# Mutating a nanobody against a DUF469 family protein

Target, a DUF469 family protein from Akkermansiaceae: MKKRLRKKYRVGEFKELCFEFSFDYKGDVAAPECEQFLHAFVEECIEANGLDCEGNITDDSCNIIAKAVDPTQTSEAQRQAVKSWLEARSDVELKSFGELQDAWYASC

Starting nanobody, numbered sequentially along its chain: QVQLVESGGGLVQAGGSLRLSCAASRRLSSFTDPAWFRQAPGKEREFVAKILRRFRLTTYGDSVKGRFTISRDKGKNTVYLQMDSLKPEDTAVYYCAALDKGENEDFPESSDYWGQGTQVTVSS

Computed backbone of the complex, before any changes:
């Protein structure tokens, strides 16, 4: 397939990847302490590894999708770094941790 | 630039309710979190409520938790503060804010926007 078509259809070297995960936050999500946790999560886990994220944080579940700032560069190393950071936290319980997937068809 | 205009303030008896509105002059960017603050005479400005849009999460100051609800009209430029079970201690000027979370939420940046405020007075 020609390079122009690979770029248009986001395949090959232009494929964009993300990963999804979920966890429970052990504190009260409405309390200011949760915002402090989320600040640390974004700075120390997500941005420190060259990622961006969004999701839904509730008392029932926390569901996040992450991808590299350039999503064609999202890597297994970045995915493992996020997993390790979450597993080291005492204030969360990791529930699921997804594989790299095509970001074009991801739910987020 | 964004202009924020609060409305809905007034005088209410203790135990009553008020709903504040904040109209933005244009759509807030996805990097801007709507918030409410308040300031009573002689006191420092106090955080009331905020929407963390990245996470679809609302947070509240301890003094209003369980009594106040922040919300936003989807697709519109309006933010609300529903205030229930009002107490004399809630008497203050209430400010709407649109906070630029950038990479640094600890700093009030030049891209943060503030309304002029609306007076809420709760009588005993």
């Amino acid at each position: 397939m020609k390079k122009r078509l690979r770029k248009k259809y986001r395949v090959g070297e232009f494929k964009e990847l993300c990963f999804e995960f979920s966890f429970d936050y052990k504190g009260d999500v409405a309390a200011p302490e949760c915002e402090q946790f989320l600040h640390a999560f974004v700075e120390e886990c997500i941005e420190a590894n060259g990622l961006d994220c969004e999701g839904n944080i509730t008392d029932d579940s926390c569901n996040i999708i992450a991808k590299a700032v350039d999503p064609t560069q999202t890597s297994e190393a970045q995915r493992q770094a996020v997993k390790s950071w979450l597993e080291a936290r005492s204030d969360v319980e990791l529930k699921s941790f997804g594989e790299l997937q095509d970001a074009w068809y991801a739910s987020c | 630039q964004v202009q924020l205009v609060e409305s809905g303030g007034g005088l209410v008896q203790a135990g009553g309710s008020l709903r504040l509105s904040c109209a933005a002059s244009r759509r807030l960017s996805s990097f801007t979190d709507p918030a409410w603050f308040r300031q009573a005479p002689g006191k420092e400005r106090e955080f009331v409520a905020k929407i963390l849009r990245r996470f679809r999460l609302t947070t509240y100051g301890d003094s209003v938790k369980g009594r106040f609800t922040i919300s936003r009209d989807k697709g519109k430029n309006t933010v609300y503060l529903q205030m229930d079970s009002l107490k004399p201690e809630d008497t203050a000027v209430y400010y709407c804010a649109a906070l630029d979370k950038g990479e640094n939420e600890d700093f009030p940046e030049s891209s943060d926007y503030w309304g002029q405020g609306t007076q809420v007075t709760v009588s005993s």

All structures and outcomes here are computed predictions that no measurement has verified.

## Mutant 1

Q: Binder F55 sits against target L38, F41, V42, C53, I57 and I64, while binder D106 has no steady partner. Would F55Y/D106L hold the target more firmly?

A: No, much less firmly in the model, which finds no reliable pose. The added hydroxyl may suit this hydrophobic patch poorly, though D106L could contribute.

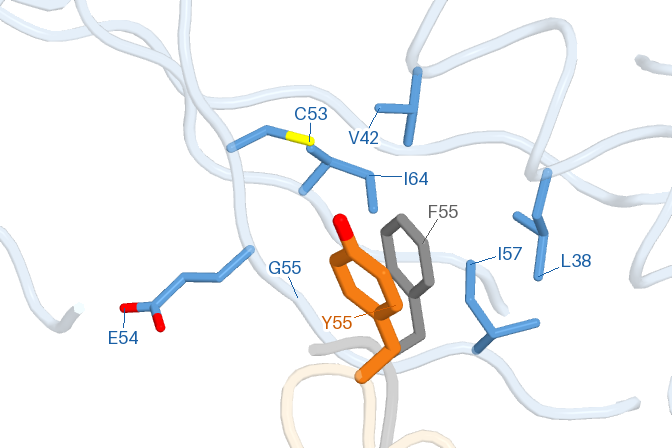
F55Y overlaid on the earlier pose near target L38, V42 and I64, with the old side chain gray, the new orange and the target blue. Each close-up shows one of several predicted models, with close polar atoms joined by dashes; the text goes by what most predictions agree on, which may be fewer bonds.

## Mutant 2

Q: Binder L57, in CDR2, rests against target V29 and I57. Is L57F bad news for binding?

A: Yes, predicted binding suffers and the pose becomes uncertain. Extra hydrophobic bulk alone apparently does not help here.

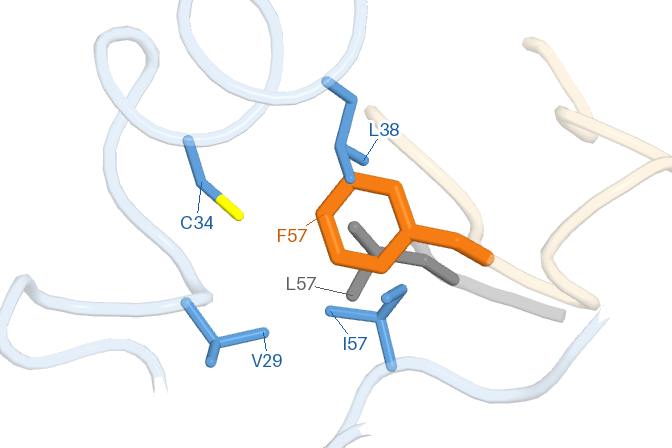
L57F beside target V29, C34, L38 and I57.

## Mutant 3

Q: Binder R54 forms a salt bridge with target D52, and binder T58 grazes target V29 and A30. Does R54L/T58L damage the interface?

A: Yes, binding likely suffers badly, and no clear pose emerges. Leucine cannot pair with aspartate, a plausible cause, although the mutations are not separated.

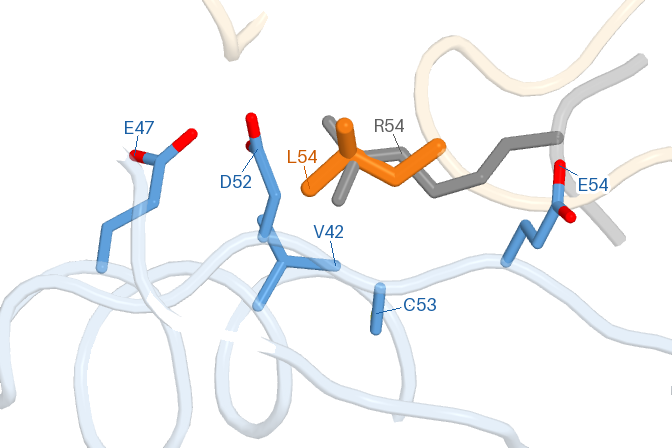
R54L near target V42, E47 and D52.

## Mutant 4

Q: Binder F55 and L57 both touch target I57. Does F55L/L57F favour or disfavour binding?

A: It strongly disfavours predicted binding, leaving the placement unresolved. L57F alone costs less, so the smaller leucine at 55 probably adds harm.

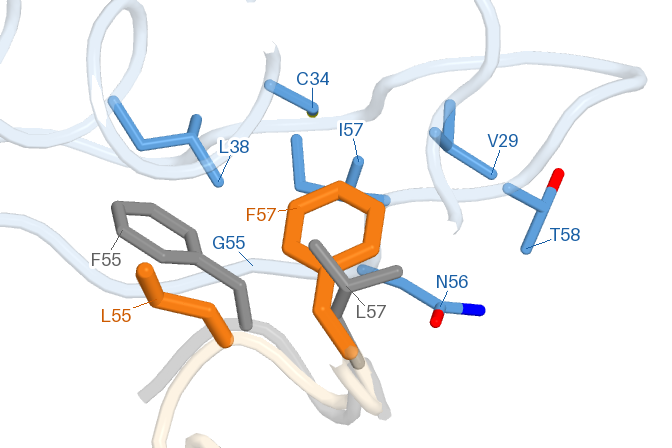
F55L/L57F overlaid on the earlier pose near target V29, L38 and I57.

## Mutant 5

Q: Binder L52 leans on target E35, and binder L57 on target V29 and I57. Would L52F/L57T give a firmer hold?

A: No, the modelled hold is far weaker, with no dependable pose. Threonine may cover the hydrophobic surface poorly, and phenylalanine may crowd position 52.

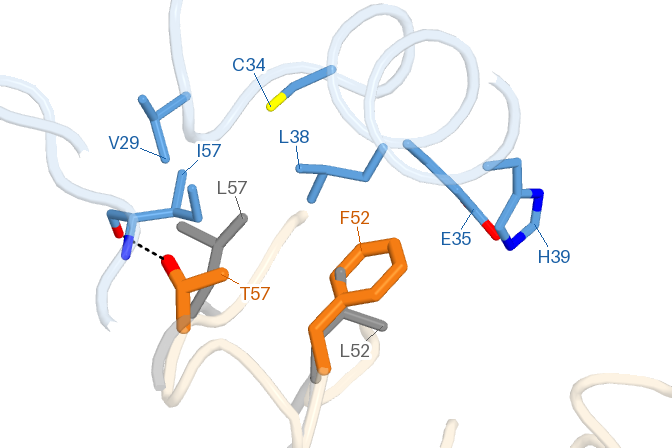
L52F/L57T beside target V29, E35, H39 and I57.

## Mutant 6

Q: Binder K50 forms a salt bridge with target E35, while binder R56 hydrogen-bonds to the backbone of target G55 and touches N56. Does K50H/R56E spell trouble?

A: Yes, computed binding weakens and the pose is doubtful. Both mutations make CDR2 less positive, which probably suits this acidic site poorly.

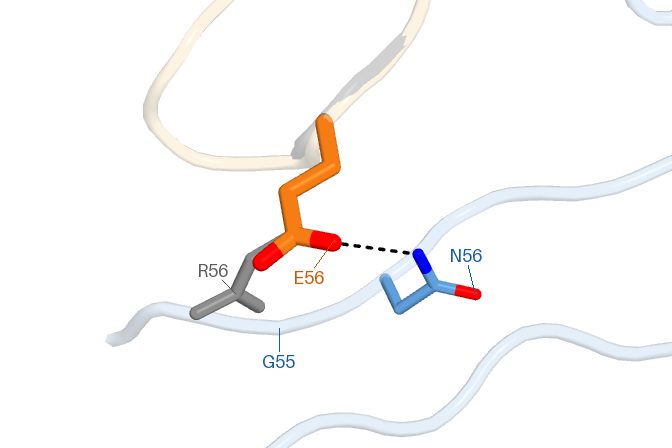
R56E beside target G55 and N56.

## Mutant 7

Q: Binder L57 touches target V29 and I57, while E103, in CDR3, has no lasting contact. Does L57Y/E103R harm the interface?

A: No, it likely benefits binding, and both mutations are kept. Y57 hydrogen-bonds to the backbone of target V29 and also reaches C34, E35 and L38, though binder R56 leaves target N56. Since phenylalanine fares worse here, the hydroxyl may be what matters. R103 finds no steady partner, but its charge could also help.

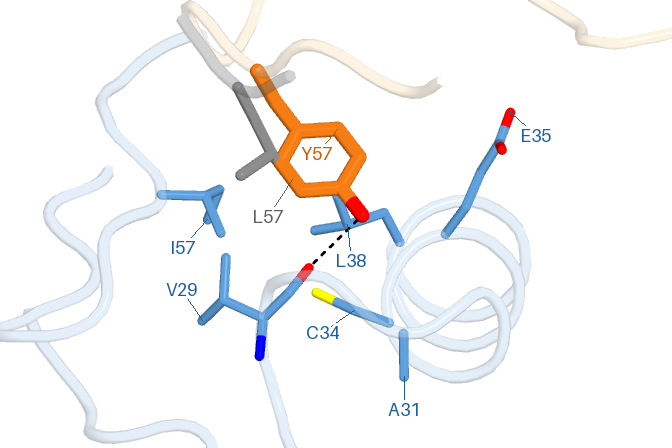
L57Y among target V29, C34, E35 and L38.

## Mutant 8

Q: Binder R54 now pairs with target E47 and D52, and binder Y57 bonds to target V29. Which way does R54M/Y57V move binding?

A: Predicted binding falls far below the best design so far, without a settled pose. Losing the positive charge and tyrosine's reach together may explain it.

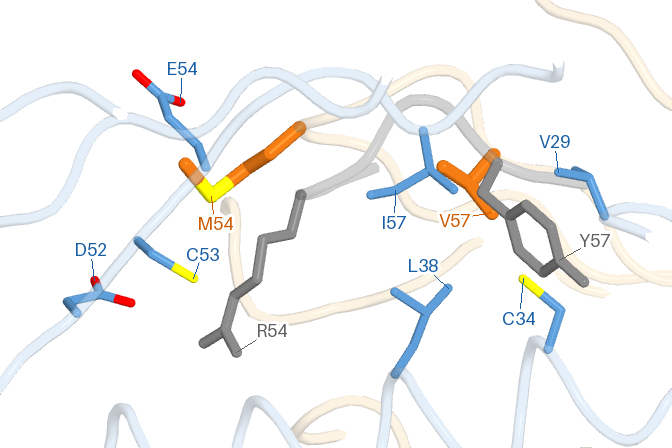
R54M/Y57V overlaid on the earlier pose near target V29, L38 and D52.

## Mutant 9

Q: Binder F55 covers the patch around target V42 and I64, while binder R103 lacks a steady contact. With F55Y/R103F, would the binder grip more firmly?

A: No, the predicted grip is much weaker and the placement unreliable. As in mutant 1, burying a hydroxyl is a suspect, here alongside a lost charge.

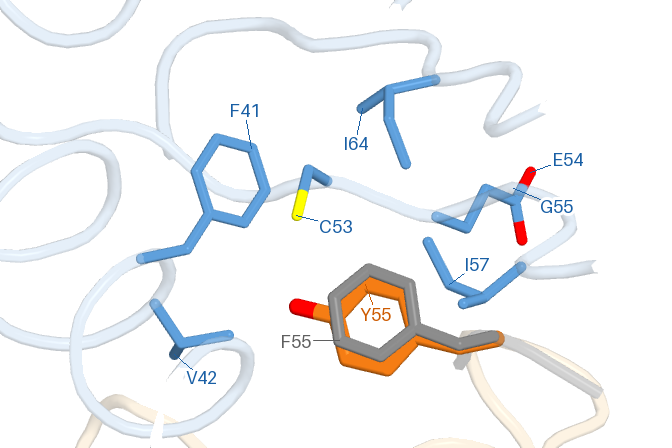
F55Y overlaid on the earlier pose near target F41, V42 and I64.

## Mutant 10

Q: Binder F55 faces hydrophobic target side chains, and binder Y57 bonds to the backbone of target V29. Is F55Y/Y57F bad news?

A: Yes, modelled binding drops sharply, with no convincing pose. The swap probably removes a hydroxyl from where it has a partner and adds one where it has none.

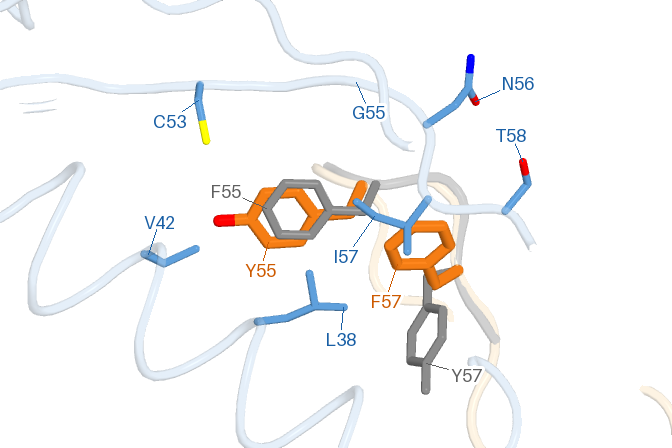
F55Y/Y57F overlaid on the earlier pose near target L38, V42 and I57.

## Mutant 11

Q: Binder R54 bridges target E47 and D52, while binder N104 makes no stable contact. Does R54D/N104D hurt the interface?

A: Yes, binding likely suffers greatly, and the pose is unresolved. Aspartate at 54 would presumably repel the acids that arginine attracts, and N104D adds further negative charge.

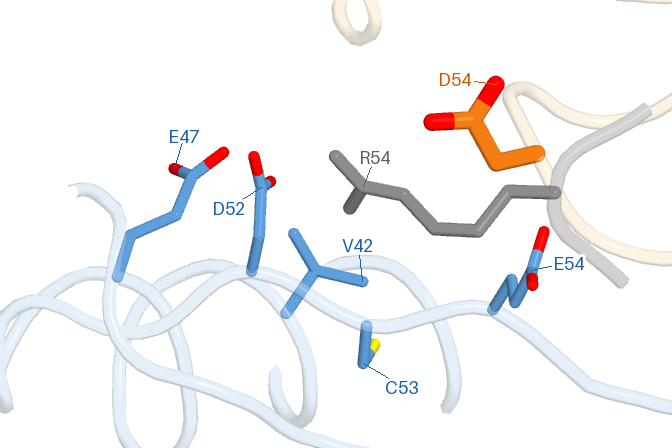
R54D near target E47, D52 and E54.

## Mutant 12

Q: Binder F55 fills the hydrophobic patch and shares a backbone hydrogen bond with target I57, while binder E105 has no steady partner. Does F55I/E105H work for or against binding?

A: It favours predicted binding, and both mutations are carried forward. I55 touches target L38, G55 and N56, while H105 makes no lasting contact. Binder L52 gains target L38, and binder D33 hydrogen-bonds to target H39 while nearing the like-charged E35. Binder R54 loses some contact with target C53 and E54.

Isoleucine covers less than phenylalanine, so its contacts do not explain the gain. The binder may settle differently, or benefit from shedding an acid.

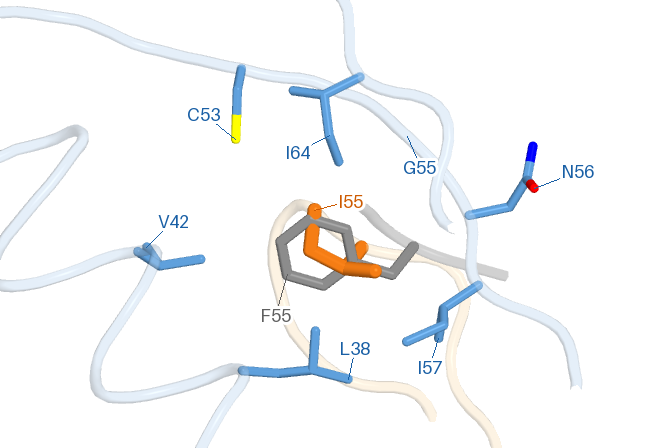
F55I among target L38, V42, G55 and N56.

## Mutant 13

Q: In the best design so far, binder R103 touches target H39 and forms a salt bridge with E43. Would R103Q tighten the hold?

A: No, the predicted hold is about as firm as before, and R103 stays. Glutamine keeps neither contact, suggesting that they contribute little.

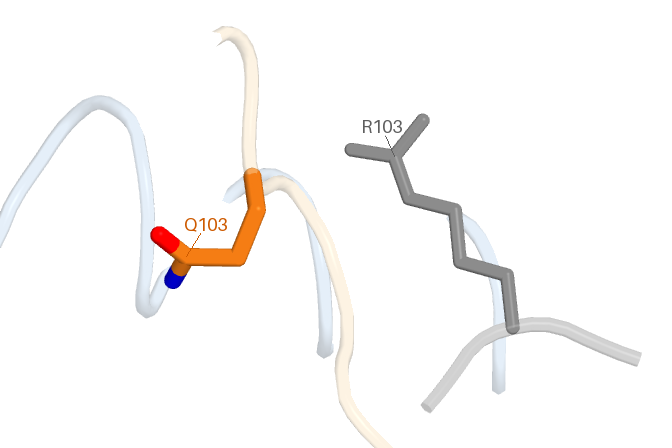
R103Q with the old binder overlaid on the new pose and no target residue near enough to draw.

## Mutant 14

Q: Binder R54 touches target V42 and C53, pairs with D52 and shares a backbone hydrogen bond with G55. Is R54K a setback?

A: No, computed binding rises, and K54 is kept. It preserves these contacts except C53, and binder I55 now reaches target V42. The slimmer cation may let its neighbour settle closer.

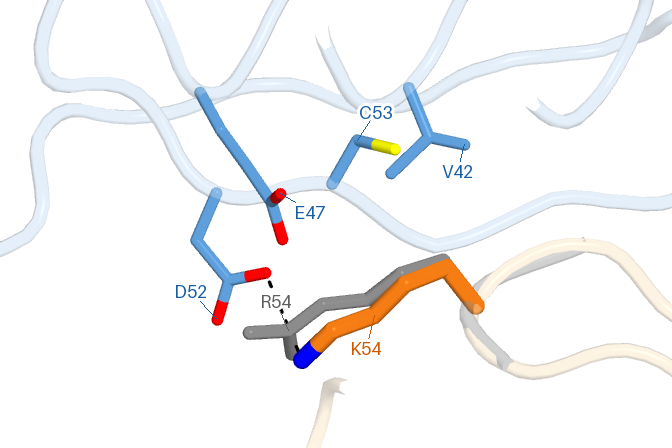
R54K beside target V42, E47 and D52.

## Mutant 15

Q: Binder I55 lies against target L38, V42, G55 and N56. Does I55L damage the interface?

A: Yes, binding likely suffers. Leucine trades target N56 for E54 and I57, which does not obviously explain the loss. Isoleucine's shape may simply fit better.

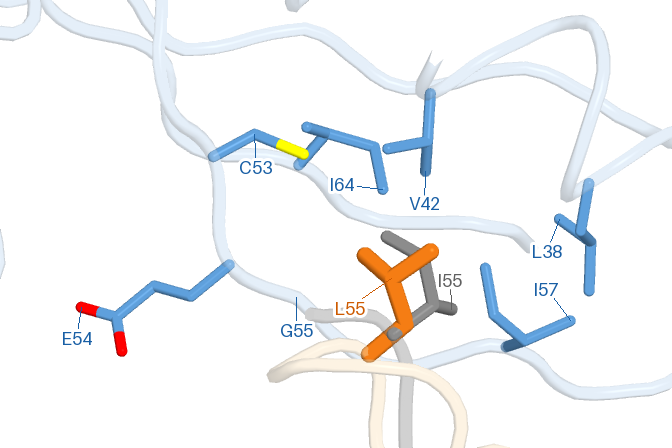
I55L among target L38, V42, E54 and I57.

## Mutant 16

Q: Binder S30, in CDR1, brushes target E47, and binder G102, in CDR3, brushes target H39. Does S30D/G102A favour or disfavour binding?

A: It favours modelled binding, and both mutations are kept. Neither new residue touches the target steadily, so contacts offer no explanation. Alanine might stiffen CDR3, but its effect is not isolated.

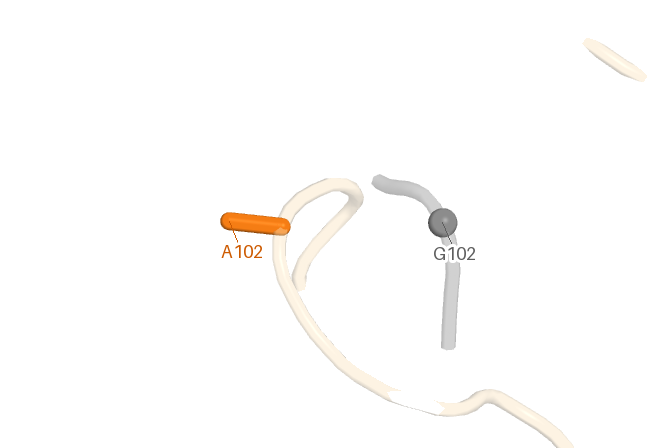
G102A with the old binder overlaid on the new pose and no target residue within drawing range.

## Mutant 17

Q: Binder R27 grazes target D52, and binder I55 meets target L38, V42, G55 and N56. Would R27S/I55V hold on more firmly?

A: No, less firmly in the prediction. V55 touches only target I57, and S27 has no steady partner. Despite new packing by binder R53 and K54, the latter loses its backbone bond to target G55. Valine may be too short to seat the loop, though the lost arginine could also matter.

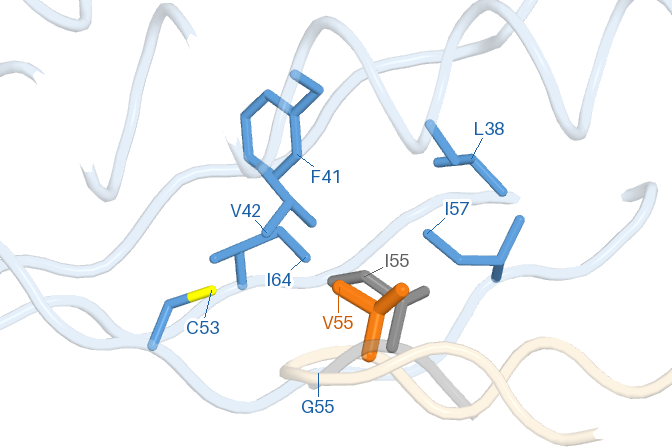
I55V near target L38, V42 and I57.

## Mutant 18

Q: Binder L52 rests on target E35, L38 and H39, and binder K101 skims H39. Is L52F/K101R bad news for binding?

A: Yes, predicted binding suffers. F52 adds target V42 and R101 settles against H39, but binder I55 exchanges target L38 and V42 for I64. The ring may displace I55, although K101R could share responsibility.

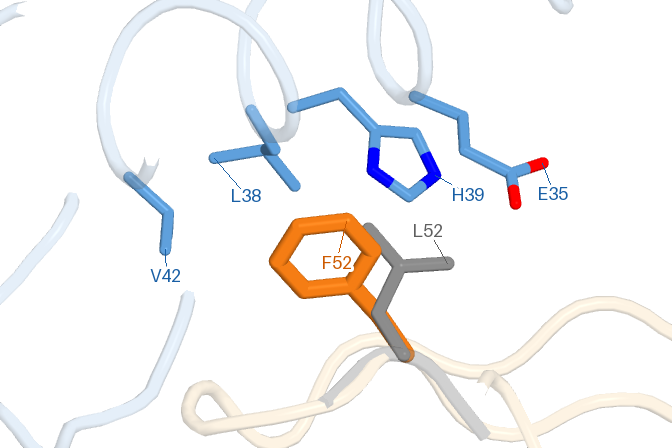
L52F beside target E35, L38, H39 and V42.

## What this target wants from a binder

The best design overall is mutant 16, carrying S30D/R54K/F55I/L57Y/G102A/E103R/E105H. It is predicted to bind far better than the start, with a confidently modelled interface.

Final sequence: QVQLVESGGGLVQAGGSLRLSCAASRRLSDFTDPAWFRQAPGKEREFVAKILRKIRYTTYGDSVKGRFTISRDKGKNTVYLQMDSLKPEDTAVYYCAALDKARNHDFPESSDYWGQGTQVTVSS

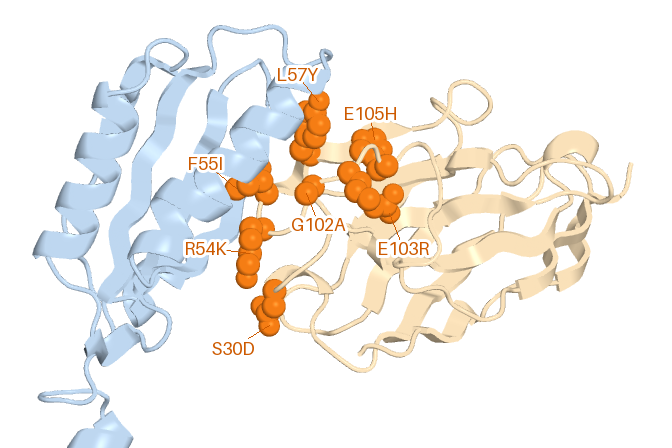
The final complex, with the target pale blue, the binder pale orange and side chains that differ from the start as orange spheres.

The predictions favour an interface carried by CDR2, with a hydrophobic centre and positive charges around it. At binder position 55 they prefer isoleucine, against target helix residues L38 and V42. At 57 they prefer tyrosine, which combines packing with a hydrogen bond to the backbone of target V29, and at 52, leucine.

Position 54 does best with a cation facing target D52, lysine ahead of arginine. The backbones of binder K54 and R56 bond to target strand residue G55. Further salt bridges join binder K50 to target E35, binder R53 to target E43 and E47, and framework K74 to target E54.

The predictions disfavour phenylalanine at binder position 57 and leucine at 55. On evidence from paired mutations only, they also discourage tyrosine or valine at 55, small side chains at 57, phenylalanine at 52, and removing positive charge from CDR2.